The target is a DUF4296 domain-containing protein from Hymenobacter: MKNRFVLLLFLLSGIVGACQKPEDVVPPRQLVPQNKMVSLLADIHILESRVDAAALPTDSARALFRQQQQQLFKRYDVTDSSFRQSYRYYAVHGKDLDDIYKTVVDTLSKREIRLGGHPE

The starting binder is a nanobody, numbered sequentially rather than by an antibody scheme: EVQLVESGGGLVQPGGSLRLSCAASGFTFSLADMGWFRQAPGQEREFVAWIRRIGGTTYYSDSAKGRFTISRDNAKNTVYLQMNSLKPEDTGVYFCAKNYAGFRWGPEFASWGQGTQVTVSS

Modelled complex:
């Protein structure tokens, strides 16, 4: 008899969760910090440019990019899962992702200037 | 919040032309790659065209090369797809995509509009 009341109360509490707003999303357990995210994203964009320069067929380019991206994740001590969850977390908080990308672009420009490149 | 609103779809005869537009808001437009994908009923969403941020380098699927042109106007926060020499196989819902991460990361990293229908038939 007492267990039936507890069961009914649990069933009624399930309706409220449908109204949750995006800014209430909990950070992932292995959130990649923003400064590490900036460095990792900058290196991935350099990798993408190198793969584009190789002029490979689309499937081969995708495979090479994924292979090399996994090596970057290993160097940064970041799993594919933690990266994807962190990216989605910052994307839901749209201002955060936009701030990250402003810093990524600035970082790439500074690296090119330091190496004698053109930041265009 | 990111908003992408596609327009310019419609019914057109084979050989005809359409210009799609995507009005964007809620992010720094000039820092994002933009693209167009399409989906026919029962099919997976397929890549059509992509335009890089800064410099505006473009990429096209094999089916789009020579017929379609992607462009962007950063002052208007708008990306366009000019579609010429349209064929019945071009029929589908065309989606605008925003992606900071770039072309090769795949569609799970993109933000999407609701799409605009393009129908090519006699």
């Amino acid at each position: 008899m007492k267990n039936r009341f507890v069961l009914l109360l649990f069933l009624l509490s399930g309706i409220v969760g449908a109204c949750q707003k995006p800014e209430d999303v909990v950070p992932p357990r292995q959130l990649v910090p923003q400064n590490k995210m900036v460095s990792l994203l900058a290196d991935i964009h350099i990798l993408e440019s190198r793969v584009d320069a190789a002029a490979l067929p689309t499937d081969s380019a995708r495979a090479l990019f994924r292979q090399q991206q996994q090596q970057l994740f290993k160097r940064y001590d970041v799993t594919d899962s933690s990266f994807r969850q962190s990216y989605r977390y910052y994307a839901v908080h749209g201002k955060d992702l936009d701030d990250i990308y402003k810093t990524v672009v600035d970082t790439l420009s500074k690296r090119e200037i330091r190496l004698g490149g053109h930041p265009e | 919040e990111v908003q992408l609103v596609e327009s310019g779809g419609g019914l057109v005869q084979p050989g005809g032309s359409l210009r799609l537009s995507c009005a964007a808001s809620g992010f720094t437009f000039s820092l994002a790659d933009m693209g167009w994908f399409r989906q026919a009923p029962g099919q997976e969403r397929e890549f059509v065209a992509w335009i890089r941020r800064i410099g505006g380098t473009t990429y096209y699927s094999d089916s789009a090369k020579g017929r379609f042109t992607i462009s962007r106007d950063n002052a208007k926060n708008t990306v366009y797809l000019q579609m010429n020499s349209l064929k019945p196989e071009d029929t589908g819902v065309y989606f605008c995509a925003k992606n900071y991460a770039g072309f090769r990361w795949g569609p799970e990293f993109a933000s999407w509009g609701q799409g605009t229908q393009v129908t090519v038939s006699s």

The site is helical. From CDR1, T28 hydrogen-bonds to target D98 and L31 lies against target K102 and V105. In CDR2, R52, R53 and Y59 make polar contacts with a patch formed by target H45, E48 and D52. CDR3 lays the rings of Y100, W105 and F109 on largely hydrophobic surfaces, while its R104 and E108 form salt bridges. All structures and binding effects here are computed predictions, with no experimental measurement behind them. Each mutant is built on the best design so far, called the baseline, and compared with it.

W105N replaces a CDR3 tryptophan that rests on target L41, I44, F65 and F83. The mutant scores about level with the baseline, which stays in place. In a shifted pose, the asparagine touches target F65 and hydrogen-bonds to target Q69, which may offset the lost hydrophobic contact.

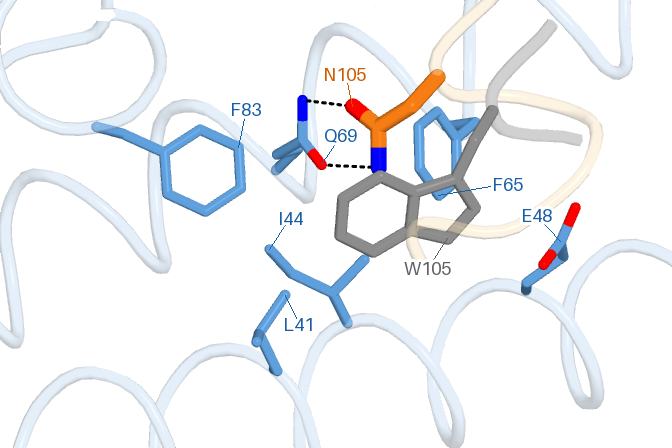
W105N near target L41, I44, F65, Q69 and F83, with the old side chain gray, the new one orange and target residues blue. Here and below, any dashes link polar atoms that lie close in one sampled model; the text follows the consensus of the predictions, so the two can differ.

L31I+I54S alters the CDR1 leucine on target K102 and V105 and a CDR2 isoleucine that grazes target E120. The pair is predicted to bind more tightly and becomes the baseline. I31 keeps the leucine's partners and adds target Y101, while S54 hydrogen-bonds to target E120. As the pose moves, binder R53 reaches target V105 and binder Y100 loses a backbone hydrogen bond to target Y101. Either better packing or the new polar contact could be responsible.

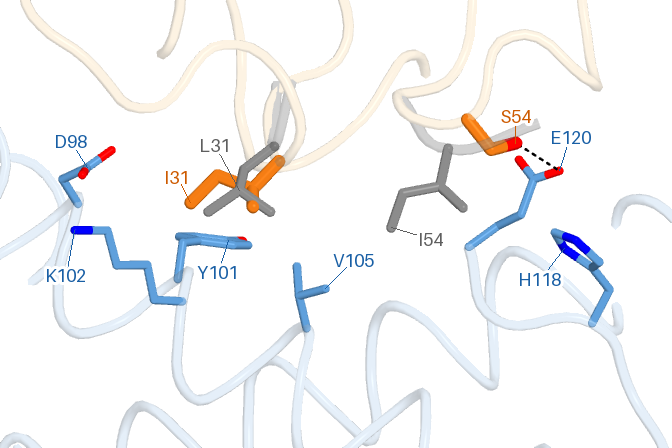
L31I+I54S with target Y101, K102, V105 and E120.

F27R puts a charge in place of a CDR1 ring that only brushes target D98. By the model, this mutant is far less likely to bind, and no reliable pose emerges. So slight a contact cannot explain the loss; the phenylalanine may instead support the shape of its own loop.

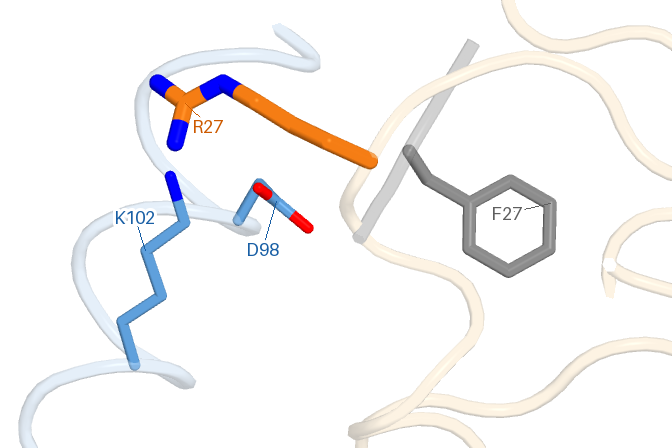
F27R overlaid on the baseline pose, beside target D98 and K102.

R104F removes a CDR3 arginine that forms salt bridges with target E48 and D52, makes a backbone hydrogen bond to that glutamate and leans on target F65. The mutant outperforms the baseline in silico and is carried forward. The ring settles against target R62 and F65, a neighborhood that plausibly suits an aromatic group better than another positive charge. The binder also shifts: its T57 meets target D52, its D33 approaches the like charge of target E48, and its S54 leaves target E120.

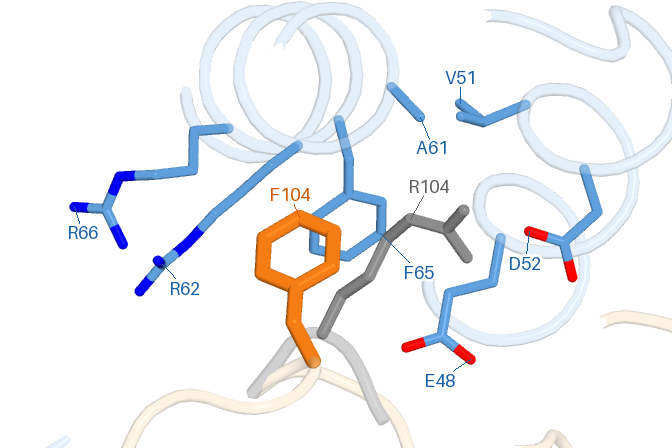
R104F among target E48, D52, R62 and F65.

F109Y adds a hydroxyl to a CDR3 ring now lying on target R84, Y87 and R88. It scores far below the baseline. The tyrosine keeps the first two partners but loses target R88, as does the salt bridge from binder E108. The hydroxyl may be hard to accommodate, though the contact changes are modest for so large a drop.

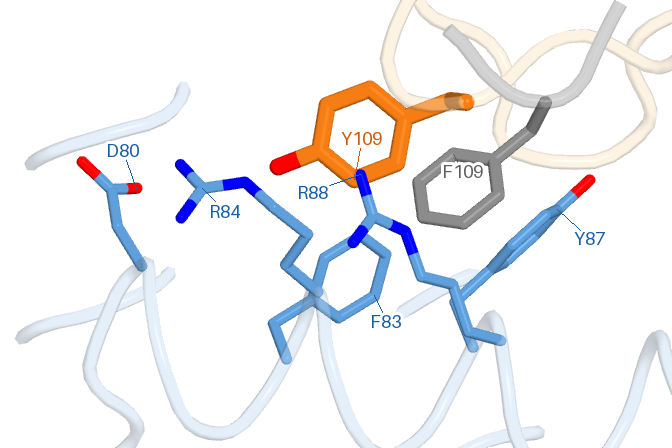
F109Y beside target R84, Y87 and R88.

A101P+F109L changes that same ring along with a CDR3 alanine, which touches target H45 and makes a backbone hydrogen bond to target Y101. The pair is expected to reduce affinity. Proline contacts target Y101 without the hydrogen bond, and leucine retains only target Y87. Binder N99 gains a hydrogen bond to target Y87, but binder E108 loses its bridge to target R88. Proline's missing backbone NH and leucine's shorter reach are both possible causes.

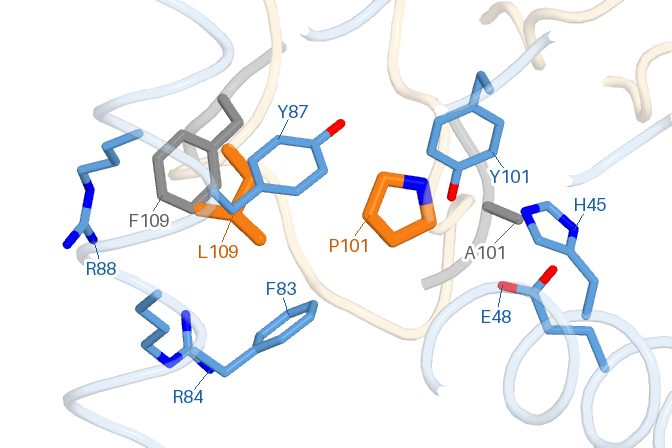
A101P+F109L with target H45, R84, Y87, R88 and Y101.

In Y59H+W105F, the original tyrosine hydrogen-bonds to target D52 and lies against target T58 and A61, while the tryptophan, in the current pose, touches target T58 and R62. The mutant underperforms in silico. The binder repositions, with H59 scarcely reaching target D52 and F105 resting on target F83. New backbone hydrogen bonds to target E48 accompany the loss of others to target T58 and Y101. Since position 105 tolerates asparagine in the starting design, Y59H is the likelier cause, although it is not tested alone.

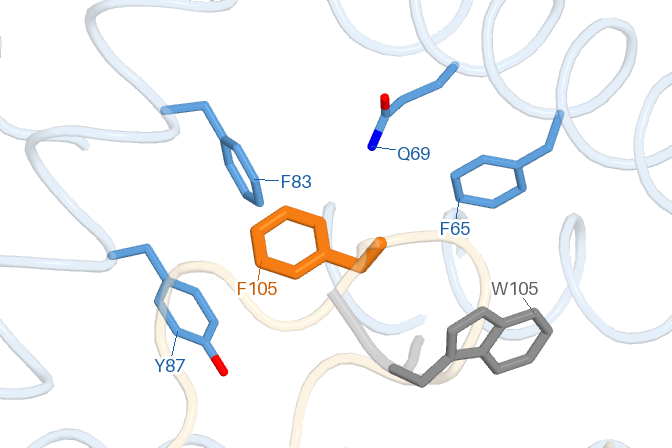
W105F near target F65, Q69, F83 and Y87, with the baseline binder overlaid on the new pose.

R53H+Y100F exchanges an arginine in marginal contact with target H45 and a tyrosine that covers target L97, D98 and Y101, hydrogen-bonding to the aspartate. Predicted binding is much weaker. F100 preserves the packing and adds target Y87, but the bond to target D98 is gone, and binder E108 and F109 both lose target R88. The tyrosine hydroxyl may matter, but its effect cannot be separated from that of R53H.

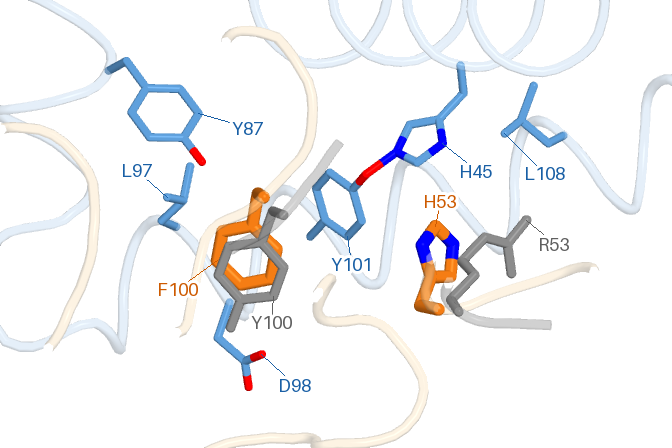
R53H+Y100F with target H45, Y87, L97, D98 and Y101.

D33K reverses the charge of a CDR1 aspartate lying close to the negative target E48. The mutant scores far below the baseline. The lysine finds no stable partner, and the altered pose loses contacts from binder T57, Y59 and A101 to target D52, A61 and Y101, respectively. The aspartate may help organize the binder's loops, a role that could outweigh the apparent repulsion.

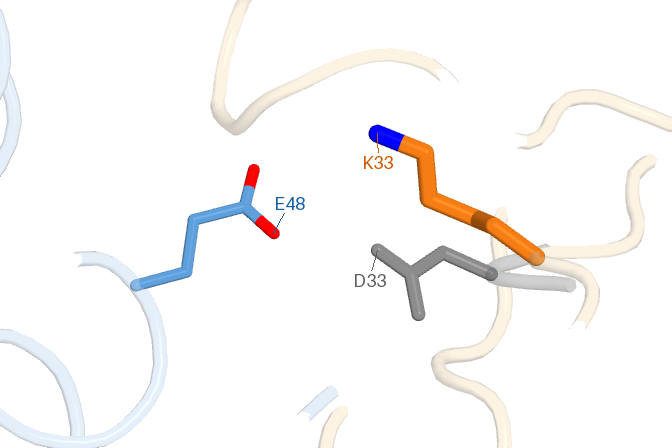
D33K beside target E48.

F27I+Y59L substitutes aliphatic side chains for the ring near target D98 and the tyrosine on target D52, T58 and A61. The model rates it much less likely to bind and cannot place it with confidence. Leucine cannot supply the tyrosine's hydrogen bond, and isoleucine may disturb CDR1, but neither explanation is isolated.

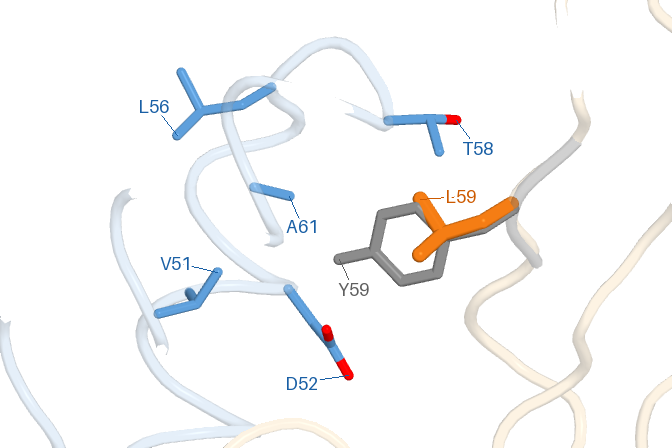
Y59L overlaid on the baseline pose, near target D52, T58 and A61.

F104P+F109H replaces two CDR3 rings, the first on target R62 and F65 and the second on target R84, Y87 and R88. It is predicted to bind more weakly. Proline makes no lasting contact, histidine holds only target R88, and binder E108 loses its bridge to that arginine. Reduced hydrophobic packing probably outweighs a new hydrogen bond from binder N99 to target Y87.

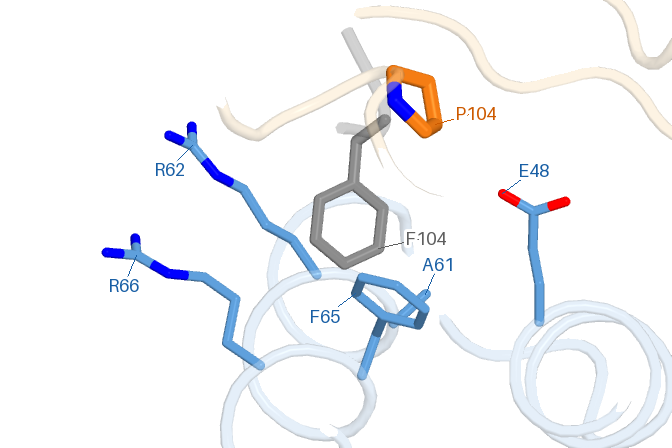
F104P with target E48, A61, R62 and F65.

R53Y+F109L changes the arginine that skims target H45 and the ring on target R84, Y87 and R88. It underperforms by a wide margin in silico. Y53 reaches target V105 and L109 keeps target R84 and Y87, but neither L109 nor binder E108 holds target R88. The drop exceeds that of A101P+F109L, suggesting that the mutation at position 53 contributes.

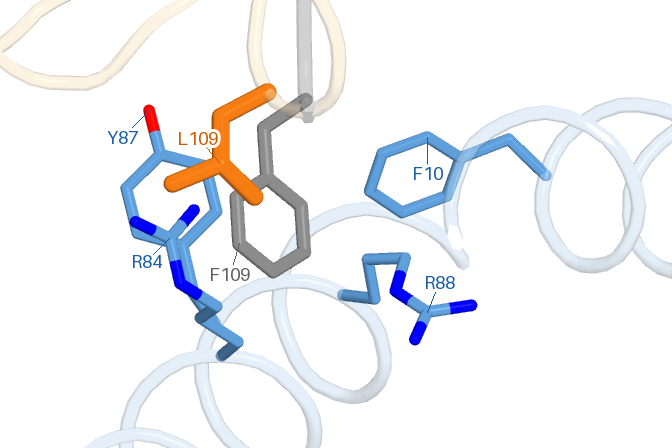
F109L beside target R84, Y87 and R88.

F27L+Y59L places leucine both at the position grazing target D98 and at the one hydrogen-bonded to target D52. Affinity is expected to fall sharply, and there is no trustworthy pose to inspect. Because Y59L is shared with F27I+Y59L, the two results could reflect that mutation, the missing ring at position 27, or both.

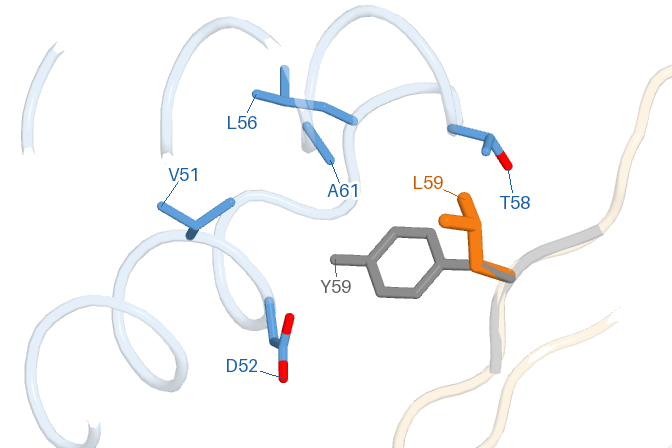
Y59L superimposed on the baseline pose, with target V51, D52, T58 and A61.

F27W+F109L enlarges the ring beside target D98 and removes the one on target R84, Y87 and R88. The mutant scores below the baseline. W27 has no steady partner and L109 touches only target Y87, which binder Y100 now also engages; binder I31 loses target K102. The penalty is milder than in the other position 27 mutants, consistent with an aromatic residue supporting CDR1.

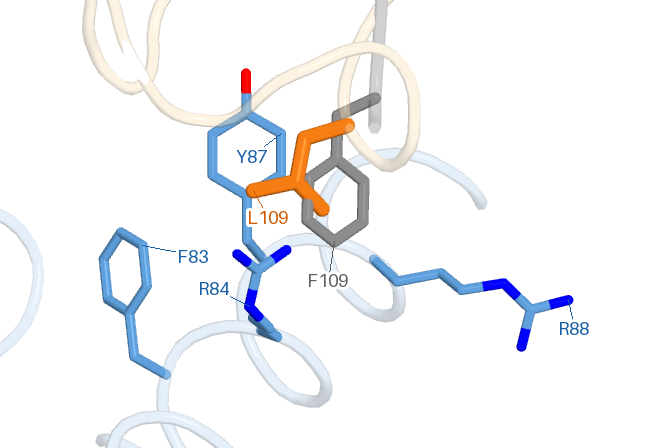
F109L among target F83, R84, Y87 and R88.

G56D+A101N changes a CDR2 glycine with no stable target contact and the alanine that touches target H45 and bonds through the backbone to target Y101. The pair is expected to enhance affinity and is kept. N101 both hydrogen-bonds to and lies against target Y101, while D56 remains unpartnered. In the shifted pose, binder F103 and F104 gain backbone hydrogen bonds to target E48, which loses its salt bridge with binder R52 but also its proximity to binder D33. The asparagine may reseat CDR3, although an indirect effect of D56 cannot be excluded.

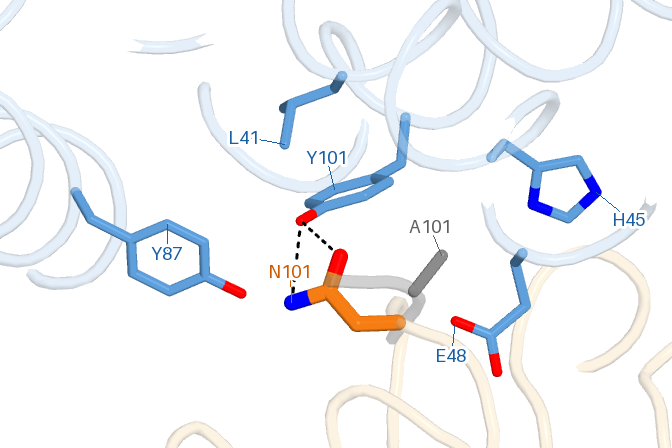
A101N with target H45, E48, Y87 and Y101.

The best design overall is therefore L31I+I54S+G56D+A101N+R104F, which scores far above the start and has a confidently predicted interface: EVQLVESGGGLVQPGGSLRLSCAASGFTFSIADMGWFRQAPGQEREFVAWIRRSGDTTYYSDSAKGRFTISRDNAKNTVYLQMNSLKPEDTGVYFCAKNYNGFFWGPEFASWGQGTQVTVSS

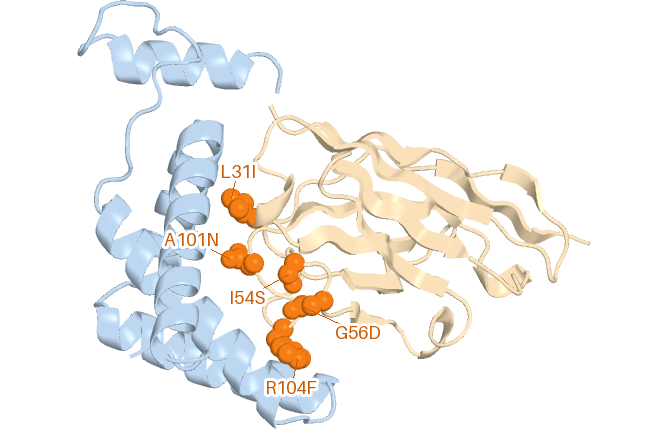
The final complex, with the target pale blue, the binder pale orange and side chains that differ from the start as orange spheres.

Against this target, the predictions favor broad hydrophobic packing edged with polar bonds. In CDR3, that means phenylalanine at 104 against target V51, A61, R62 and F65, and phenylalanine at 109 against target F83 and Y87. Binder W105 covers the patch around target L41 and I44, although asparagine does about as well in the starting design. Along the target helix from L97 to V105, the preferred binder offers a branched I31 and the hydrogen-bonding T28, Y100 and N101, with I31 and N101 each supported only as part of a pair. Binder R52 and Y59 secure target D52, and binder E108 pairs with target R84.

The predictions disfavor arginine at binder position 27, lysine at 33 and even an added hydroxyl at 109. Double mutants that replace binder R53, Y59 or Y100 also fare poorly. Binder F27 and D33 are best retained despite making little direct contact, possibly because they hold the contacting loops in position.